# Substitutions at the Interface Between a Minibinder and a Putative Anti-Sigma-Factor Antagonist

The target is a putative anti-sigma-factor antagonist from Megalodesulfovibrio gigas, possibly one domain of the full protein. The binder is a 75-residue helical minibinder.

Target sequence: MVTHRLVMTENIVAATVSALRQAAEQAMDSGATRLQLDLARVQDLDSVGLSVLIGISMSLQRAGGALELYNVRDEVFDIIHSMRLDKHFQVHRFPTERDATSS

Starting design, the first template: SIIEKELEKEMEEYHKKLNKIMKKGSYKISELKEIEKDVKEIIKLLKQLGGSKENINLLYQYIYVLEWIEDLIND

Predicted starting complex, target first:
């Protein structure tokens, strides 16, 4: 089990998703079976971005691993949840009120 | 080719439509089926033209998303 973690600095949309696709492919080529994406800075997800995430998730599942999404903001989570893709991605929502106040 | 570039413009319009549907969370089965039909026709044309695998793969990903949503409506 090889885990690779990526911090996303751009939205997951058609204009910007090629960097994610390339990074994920490089990680899988290097033997990663589990990919953790930090989405704290991601505010938008479009159909192309979603399709790329689905493709990555399926590739990782074939290798016995998973795609995991962390710090998923409400706007992005709403899209994933309404499409019931939270069963395909292990989704961890952005810690909000509880994390901000429990210091 | 010129024809593939025209199809890419059409793909972008379906991309926009699908994005609006995804973000609204409100789905009409007739609209989804119409988009799916049109996207499948584009796939057929691209295969006949020897179009890029990248474009064809994107269109199959649109189909997957459309069928996912259609299954949600039918439940």
């Amino acid at each position: 089990m090889v885990t690779h973690r990526l911090v996303m600095t751009e939205n997951i949309v058609a204009a910007t998703v090629s960097a994610l696709r390339q990074a994920a492919e490089q990680a899988m080529d290097s033997g990663a079976t589990r990919l953790q994406l930090d989405l704290a800075r991601v505010q938008d997800l479009d159909s192309v971005g979603l399709s790329v995430l689905i493709g990555i998730s399926m590739s990782l599942q074939r290798a016995g691993g998973a795609l995991e999404l962390y710090n998923v903001r409400d706007e992005v989570f709403d899209i994933i949840h309404s499409m019931r893709l939270d069963k395909h991605f292990q989704v961890h929502r952005f810690p909000t009120e509880r994390d901000a106040t429990s210091s | 080719s010129i024809i593939e570039k025209e199809l890419e413009k059409e793909m972008e319009e379906y991309h926009k439509k699908l994005n609006k549907i995804m973000k609204k969370g409100s789905y009409k089965i007739s609209e989804l089926k119409e988009i799916e039909k049109d996207v499948k026709e584009i796939i057929k044309l691209l295969k006949q033209l020897g179009g890029s695998k990248e474009n064809i793969n994107l269109l199959y990903q649109y189909i997957y998303v459309l069928e996912w949503i259609e299954d949600l409506i039918n439940d």

Every structure and every outcome below is computed, not measured, and any of them may be wrong.

The site on the target combines helices and loops. Its greasy patches include Val48, Leu50, Ile54, Met58, Met83 and Leu85. Around them lie polar Ser47, Ser51 and Ser82, acidic Asp44, Asp46 and Glu25, and basic Arg21, Arg62 and Arg84. In the starting model, binder helix 1 runs along Asp46, Ser47 and Val48, the loop residue Tyr27 reaches Ser82, and helix 3 covers Met83 with Trp68, Ile69 and Leu72. Each candidate below is compared with the current template, which changes only when a candidate is predicted to bind better.

## 1. p.Asn19Asp/p.Ile29Lys

Binder Asn19, on helix 1, rests against target Asp46 and hydrogen-bonds to Ser47 through both that residue's side chain and its backbone. Binder Ile29, on helix 2, has no lasting contact with the target.

It is the p.Asn19Asp/p.Ile29Lys variant whose binding to the target is modelled here, and that binding is predicted to be weaker than that of the template, which stays as it is. Neither new residue can be placed reliably. One plausible reason is charge: Asp19 would bring a negative group towards Asp46. The pair is not separated, so Lys29 may also contribute.

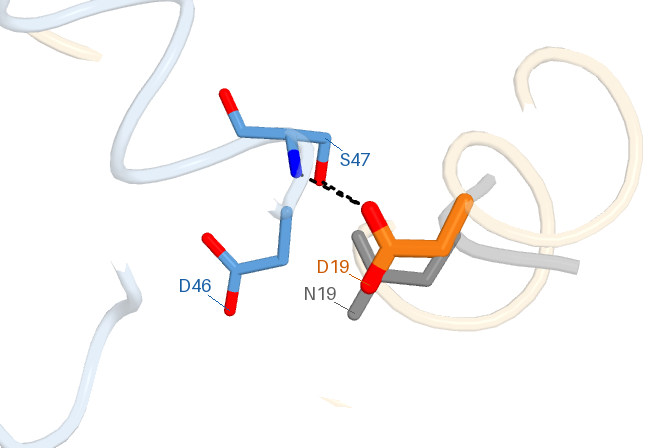
Close-up of p.Asn19Asp, with the old side chain in gray, the new one in orange and target residues Asp46 and Ser47 in blue. These views use one predicted model apiece and draw its polar contacts as dashes; some don't hold up in repeat predictions, and the text doesn't count them.

## 2. p.Leu58Glu/p.Leu72Lys

Both binder residues are on helix 3. Leu58 sits against target Val48, and Leu72 lies over Met83 and Arg84.

Following p.Leu58Glu/p.Leu72Lys, predicted binding to the target is greatly enhanced, and both substitutions enter the template. Glu58 finds no lasting partner. Lys72 lies against His88 and hydrogen-bonds to it through its own backbone. The whole pose shifts: Asn19 now sits against Ser47, Ile21 against Met83 and Met22 against Leu45, while His15 loses its hydrogen bond to Asp46, Tyr27 its bond to Ser82 and Gln61 its contact with Ser51. The new side chains' contacts do not explain so large a gain, and the credit cannot be divided between them.

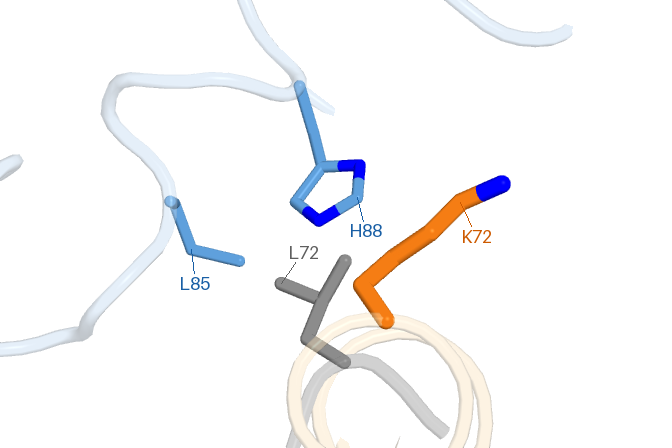
Close-up of p.Leu72Lys, with the old binder laid onto the new pose and target residues Leu85 and His88 drawn.

## 3. p.His15Thr/p.Ile21Tyr/p.Lys24Ser

All three positions are on helix 1. In the new template, His15 hydrogen-bonds to target Ser47 and covers Ser47 and Val48. Ile21 touches Met83, and Lys24 has no settled contact.

Variant p.His15Thr/p.Ile21Tyr/p.Lys24Ser is annotated as strongly affinity-lowering by the prediction, and the template is kept. None of the three new side chains has a trustworthy position. Threonine is smaller than histidine and may cover less of Val48, but the three changes come together and none can be blamed alone.

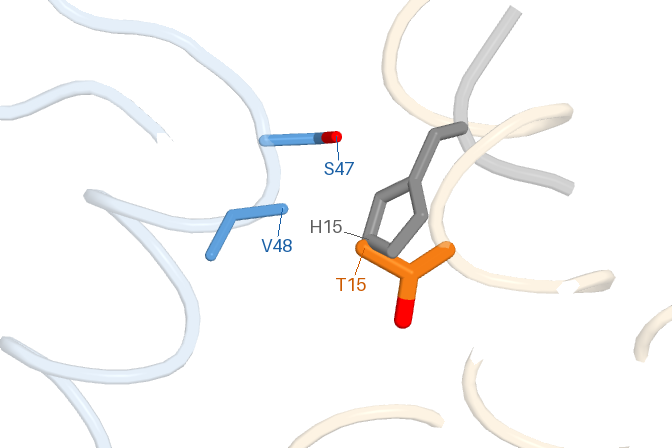
Close-up of p.His15Thr beside target residues Ser47 and Val48.

## 4. p.His15Asn/p.Tyr27Phe

His15 is again the residue over Ser47 and Val48. Tyr27, in the loop after helix 1, lies against target Met83 and Arg84. Its side chain hydrogen-bonds to the backbone of Met83, and its own backbone bonds to Arg84.

Summary line: p.His15Asn/p.Tyr27Phe and predicted binding to the target. Direction: steeply downward. The template does not change. The model gives no dependable placement for either residue. Phenylalanine keeps the aromatic ring but lacks the hydroxyl, so it cannot make the side-chain hydrogen bond of Tyr27. That may matter here, although Asn15 could be equally responsible.

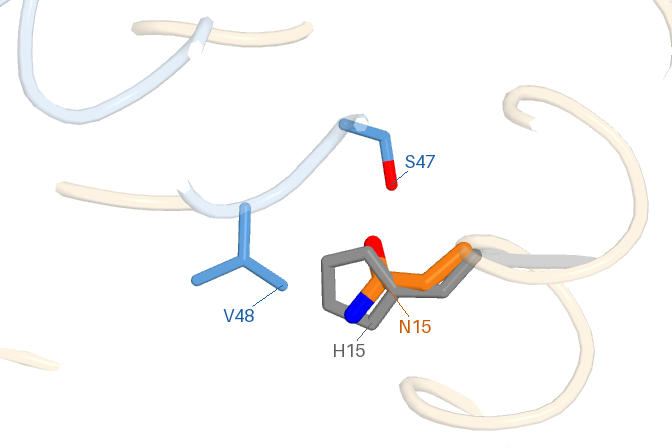
Close-up of p.His15Asn beside target residues Ser47 and Val48.

## 5. p.His15Lys/p.Ile69Val

His15 keeps the contacts just described. Ile69, on helix 3, fills space against target Ile54 and Met83.

It is the p.His15Lys/p.Ile69Val variant whose binding to the target is modelled here, and that binding is predicted to be far weaker than that of the template, which is retained. Lys15 reaches Ser47 only through a backbone hydrogen bond, and Val69 touches Met83 but not Ile54. The pose shifts. Tyr27 bonds to the backbone of Ser82 and Gln61 meets Ser51 and Ile54, but Asn19, Ile21 and Met22 lose their contacts with Ser47, Met83 and Leu45. Valine is smaller than isoleucine, which fits the lost Ile54 contact; how much each change costs stays open.

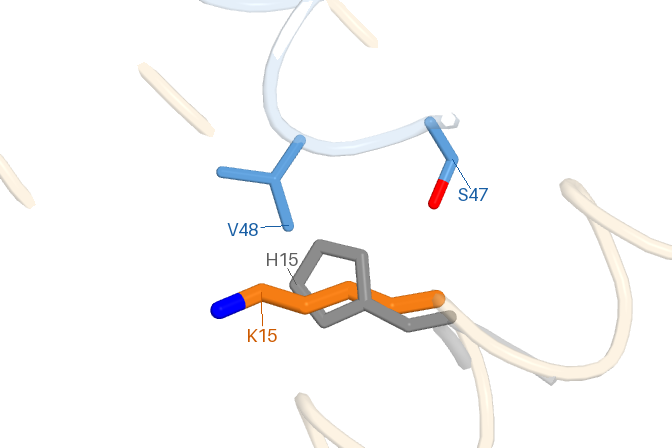
Close-up of p.His15Lys beside target residues Ser47 and Val48.

## 6. p.Asn19Pro/p.Lys23Glu/p.Lys72Ala

On helix 1, Asn19 hydrogen-bonds to the side chain and backbone of target Ser47 and lies against it. Lys23 forms a salt bridge with Asp44 and touches Ile79. On helix 3, Lys72 contacts His88.

Following p.Asn19Pro/p.Lys23Glu/p.Lys72Ala, predicted binding to the target is greatly reduced, and the template carries on unaltered. No replacement settles into a believable position. Glu23 reverses the charge facing Asp44, so attraction would probably become repulsion. The other two changes may add to the loss.

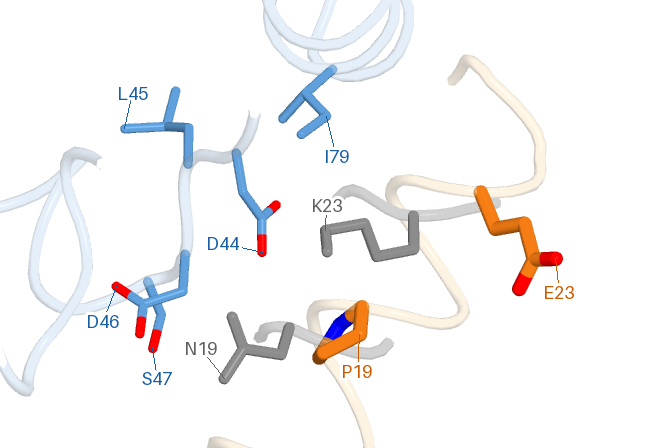
Close-up of p.Asn19Pro and p.Lys23Glu, with the variant laid onto the earlier design's pose and target residues Asp44, Leu45, Asp46, Ser47 and Ile79 drawn.

## 7. p.Ile21Tyr/p.Tyr27His/p.Asp75Leu

Ile21 touches target Met83. Tyr27 contacts Met83 and Arg84 as before. Asp75, near the binder's C-terminus, makes only marginal contact with His88.

Variant p.Ile21Tyr/p.Tyr27His/p.Asp75Leu is annotated as affinity-lowering by the prediction, and the template stands. Tyr21 still meets Met83, and Leu75 now rests on His88. His27 sits against Ser82 and Met83 and hydrogen-bonds to the backbone of Ser82, but no longer reaches Arg84. Elsewhere, Met22 loses a backbone hydrogen bond to Ser82. The missing Arg84 contacts may account for part of the loss, but the set does not show which change matters.

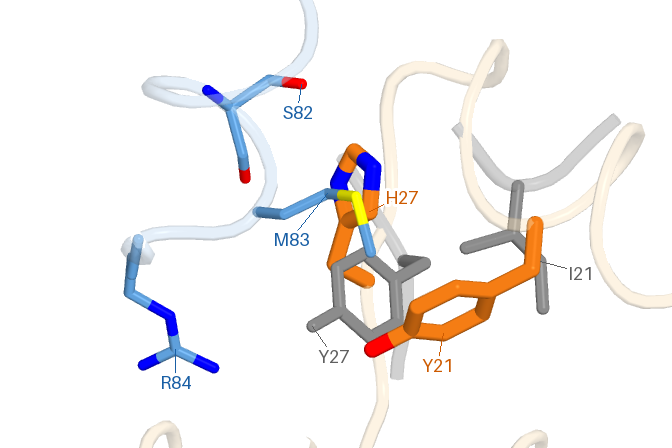
Close-up of p.Tyr27His and p.Ile21Tyr with target residues Ser82, Met83 and Arg84.

## 8. p.Asn19Asp/p.Tyr27Phe/p.Lys72Leu

Asn19 holds Ser47, Tyr27 holds Met83 and Arg84, and Lys72 lies on His88, all as in the template above.

Summary line: p.Asn19Asp/p.Tyr27Phe/p.Lys72Leu and predicted binding to the target. Direction: steeply downward. The template is unchanged. All three new side chains are left without a reliable pose. The missing hydroxyl of Phe27 is again one possible cause, but Asp19 and Leu72 change at the same time.

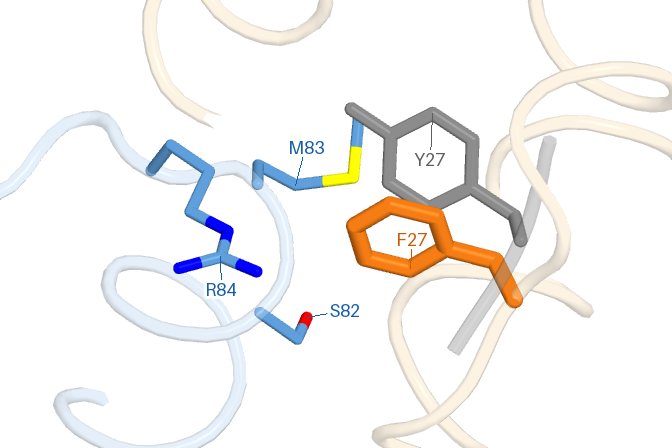
Close-up of p.Tyr27Phe with target residues Ser82, Met83 and Arg84.

## 9. p.Gln61Glu/p.Tyr64Asp/p.Lys72Leu

All three positions are on helix 3. Gln61 and Tyr64 have no lasting contact with the target in the template, while Lys72 lies on His88.

It is the p.Gln61Glu/p.Tyr64Asp/p.Lys72Leu variant whose binding to the target is modelled here, and that binding is predicted to be far stronger than that of the template. All three substitutions are carried forward, joining Glu58 and returning position 72 to leucine.

Glu61 forms a salt bridge with Arg21 and touches Ser51 and Val52. Asp64 pairs with Arg62 and lies against Gly55 and Met58. Leu72 rests on Arg84. The pose shifts: Tyr14 bonds to Ser51, Leu18 meets Leu50 and Glu67 meets Met58. In exchange, Met22 gives up its bond to Ser82, Lys23 its salt bridge with Asp44, and Tyr27 its bond to the Met83 backbone. Opposite charges meeting at Arg21 and Arg62 probably help, though the three changes are not tested apart.

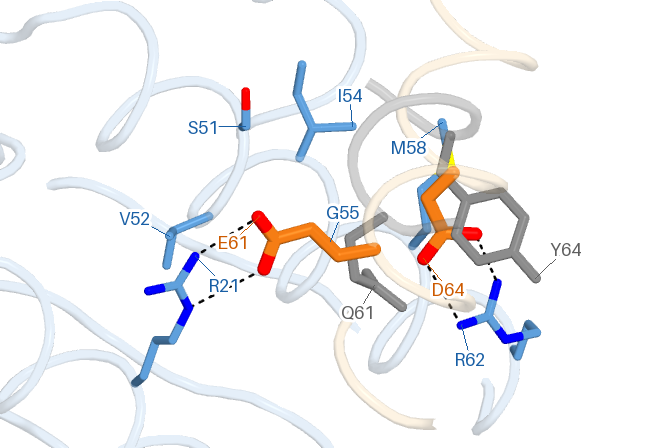
Close-up of p.Tyr64Asp and p.Gln61Glu, with the old binder laid onto the new pose and target residues Arg21, Ser51, Val52, Ile54, Gly55, Met58 and Arg62 drawn.

## 10. p.His15Asn/p.Ile29Lys/p.Glu67Lys

In the new template, His15 still bonds to Ser47 and covers Val48. Ile29 remains without a target contact, and Glu67, on helix 3, lies against Met58.

Following p.His15Asn/p.Ile29Lys/p.Glu67Lys, predicted binding to the target is greatly reduced, so the template holds. None of the new residues can be located with confidence. Asparagine is smaller than histidine and may leave Val48 less covered, but the other two changes cannot be excluded.

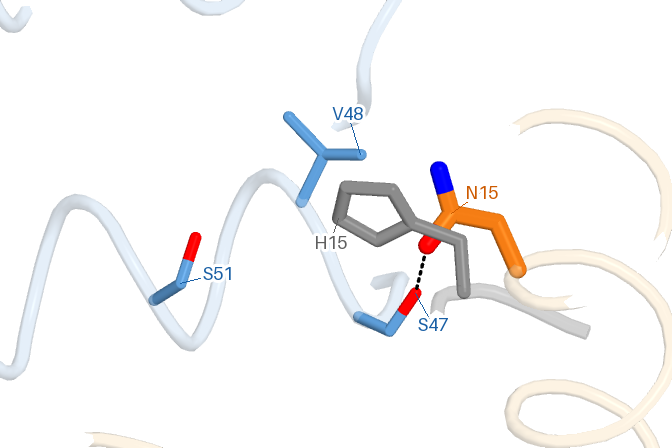
Close-up of p.His15Asn with target residues Ser47, Val48 and Ser51.

## 11. p.Asn57Asp/p.Glu67Lys

Asn57, on helix 3, has only a marginal contact with target Glu25. Glu67 lies against Met58.

Variant p.Asn57Asp/p.Glu67Lys is annotated as affinity-preserving by the prediction: it is about level with the template, which is not replaced. Asp57 places a like charge near Glu25, and Lys67 still covers Met58. Lysine's long hydrocarbon stretch can plausibly do that job as well as glutamate does.

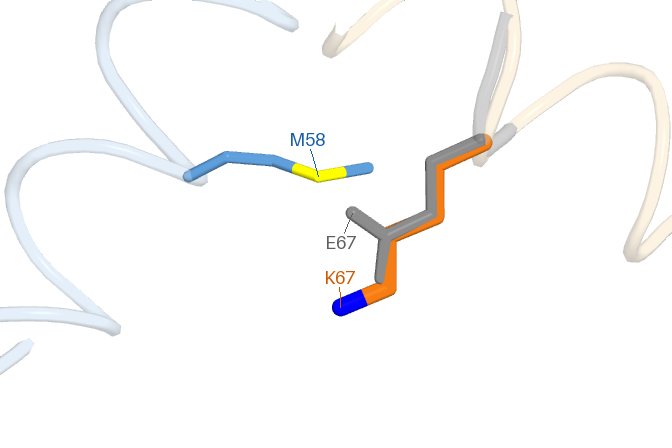
Close-up of p.Glu67Lys beside target residue Met58.

## 12. p.Ile3Thr/p.His15Asn

Ile3, near the start of helix 1, has no lasting target contact. His15 keeps its place over Ser47 and Val48.

Summary line: p.Ile3Thr/p.His15Asn and predicted binding to the target. Direction: steeply downward. The template remains. Neither residue has a dependable pose. The smaller Asn15 is the likelier culprit, since His15 is the one at the interface, but Thr3 is not ruled out.

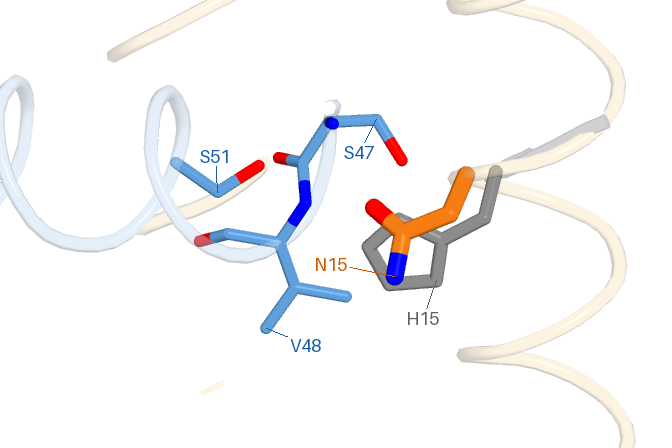
Close-up of p.His15Asn, with the variant laid onto the earlier design's pose and target residues Ser47, Val48 and Ser51 drawn.

## 13. p.His15Asn/p.Tyr27Phe/p.Glu67Lys

His15 and Glu67 have the contacts already given. Tyr27 now touches Met83 and hydrogen-bonds to Arg84.

It is the p.His15Asn/p.Tyr27Phe/p.Glu67Lys variant whose binding to the target is modelled here, and that binding is predicted to be far weaker than that of the template, which is kept. Asn15 retains a hydrogen bond to Ser47 but no longer covers Val48. Phe27 still meets Met83 but, without a hydroxyl, loses the bond to Arg84. Lys67 has no settled contact, and Trp68 loses its bond to the Met83 backbone. Together these losses fit the direction of the result, though not each change's share.

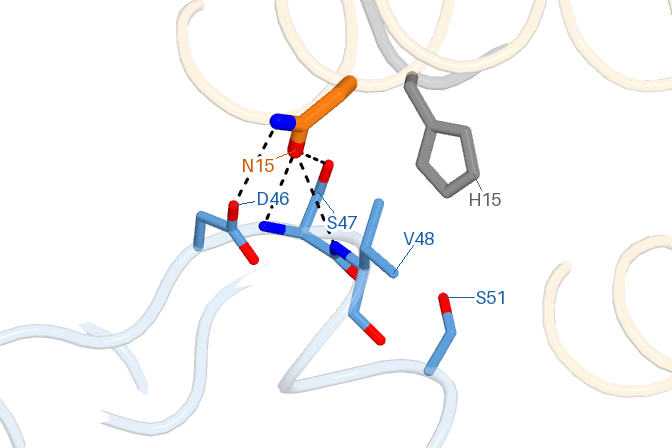
Close-up of p.His15Asn with target residues Asp46, Ser47, Val48 and Ser51.

## 14. p.His15Asn/p.Tyr27Phe

This is the previous set without the change at Glu67. His15 and Tyr27 start from the same contacts.

Following p.His15Asn/p.Tyr27Phe, predicted binding to the target is greatly reduced, and the template persists. Neither side chain is placed with confidence. Lys67 is therefore not needed for a large predicted loss. The smaller Asn15 and the missing hydroxyl at position 27 both remain possible causes.

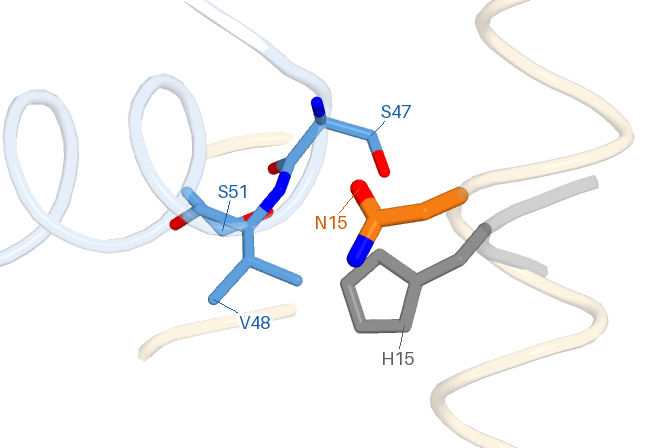
Close-up of p.His15Asn, with the variant laid onto the earlier design's pose and target residues Ser47, Val48 and Ser51 drawn.

## 15. p.Asp64Ser/p.Glu67Asp/p.Leu72His

On helix 3, Asp64 pairs with Arg62 and touches Gly55 and Met58, Glu67 covers Met58, and Leu72 lies on Arg84.

Variant p.Asp64Ser/p.Glu67Asp/p.Leu72His is annotated as strongly affinity-lowering by the prediction, and the template is not altered. Ser64 and Asp67 lose the target altogether, while His72 bonds to Arg84 through its backbone. The pose shifts. His15 gains a backbone bond to Ser47, Lys23 a salt bridge with Asp44 and Tyr27 a bond to the Ser82 backbone, but Leu18 leaves Leu50, Asn19 loses its bond to Ser47, and Glu61 its salt bridge with Arg21. Uncharged serine cannot pair with Arg62, which is one probable factor among three.

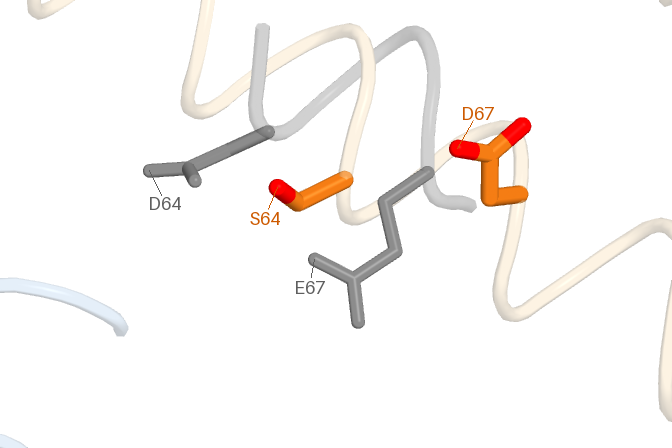
Close-up of p.Asp64Ser and p.Glu67Asp, with the old binder laid onto the new pose and no target residue close enough to be drawn.

## 16. p.Asn19Gln/p.Ile21Tyr/p.Asp75Glu

Asn19 bonds to Ser47, Ile21 touches Met83, and Asp75 now forms a salt bridge with Arg84.

Summary line: p.Asn19Gln/p.Ile21Tyr/p.Asp75Glu and predicted binding to the target. Direction: steeply downward. The template stays in place. No new side chain has a credible position. Gln19 and Glu75 keep the chemical group of the residues they replace but are longer, so size may be the difficulty; the model offers no contacts to confirm it.

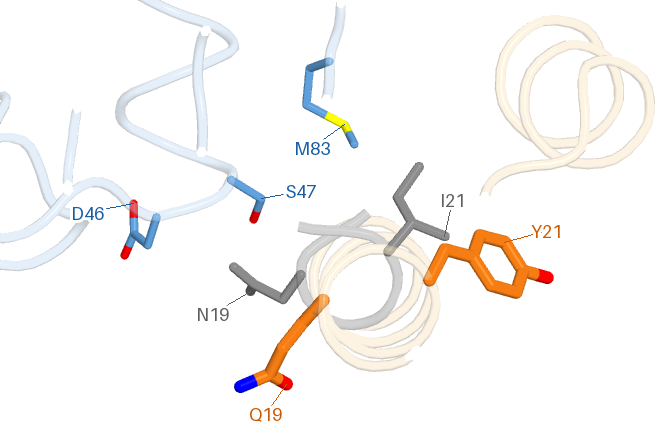
Close-up of p.Asn19Gln and p.Ile21Tyr, with the variant laid onto the earlier design's pose and target residues Asp46, Ser47 and Met83 drawn.

## 17. p.Leu18Phe/p.Val65Phe/p.Glu67Asp

Leu18, on helix 1, lies against Ser47 and Leu50. On helix 3, Val65 touches Ser51 and Glu67 covers Met58.

It is the p.Leu18Phe/p.Val65Phe/p.Glu67Asp variant whose binding to the target is modelled here, and that binding is predicted to be far weaker than that of the template, which is unchanged. The three residues lack a reliable pose. Two bulkier phenylalanines may not fit where leucine and valine did, but the changes are not separated.

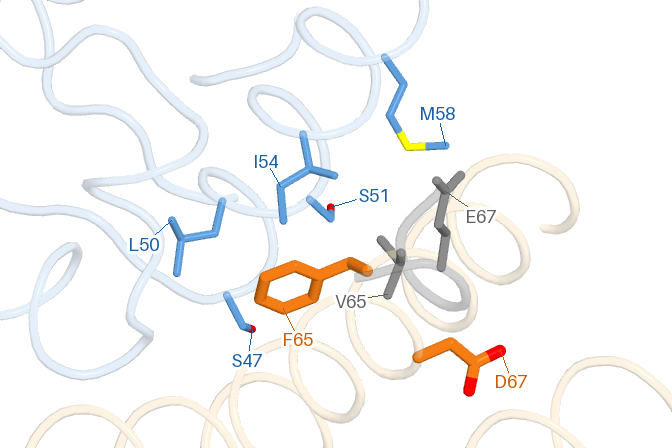
Close-up of p.Val65Phe and p.Glu67Asp with target residues Ser47, Leu50, Ser51, Ile54 and Met58.

## The final design

The overall best is the candidate from section 9. It differs from the starting design by Glu58, Glu61 and Asp64, and is predicted to bind far better, with a confidently modelled interface.

Final design: SIIEKELEKEMEEYHKKLNKIMKKGSYKISELKEIEKDVKEIIKLLKQLGGSKENINELYEYIDVLEWIEDLIND

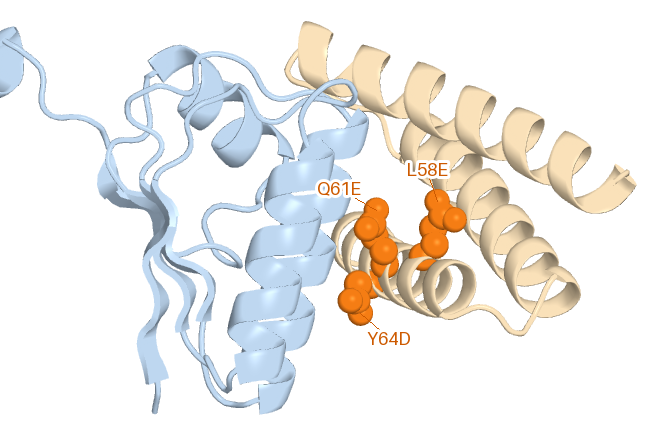
The whole final complex, with the target in pale blue, the binder in pale orange and the side chains that differ from the start as orange spheres.

## What this target wants from a binder

The predictions favor a helix 1 that meets Ser47 with polar side chains and the neighboring greasy surface with hydrophobic ones. His15 and Asn19 are the residues to keep. Thr, Asn and Lys at 15, and Asp, Pro and Gln at 19, appear only in candidates predicted to be worse, though always with other changes. Leu18, Ile21 and Met22 supply the greasy contacts. Phe18 and Tyr21 also occur only in weaker sets, even though Tyr21 can still touch Met83.

In the loop, position 27 seems to need an aromatic ring with a hydroxyl, to reach Met83 and Arg84. Phe and His there both accompany losses.

On helix 3, acids suit the basic patches: Glu61 faces Arg21 and Asp64 faces Arg62. Both arrived in one improved set, so their shares are unknown, but losing Asp64 coincides with a large predicted drop. Trp68, never varied, covers Leu50, Ile54, Met83 and Leu85, while a modest Val65 sits by Ser51. Position 67 needs reach over Met58: Lys is tolerated in one pairing, whereas the shorter Asp appears only in weaker sets. Position 72 is unresolved, since Lys and Leu each arrived in an improved set. Asp75 pairs with Arg84, and neither Leu nor Glu there came with a gain.

Things to avoid, on this evidence, are negative charge facing Asp44 or Asp46, smaller side chains over Val48, and extra bulk beside Ser51. Because nearly every change was made in company, single substitutions at 15, 19, 27, 61 and 64 would teach the most next.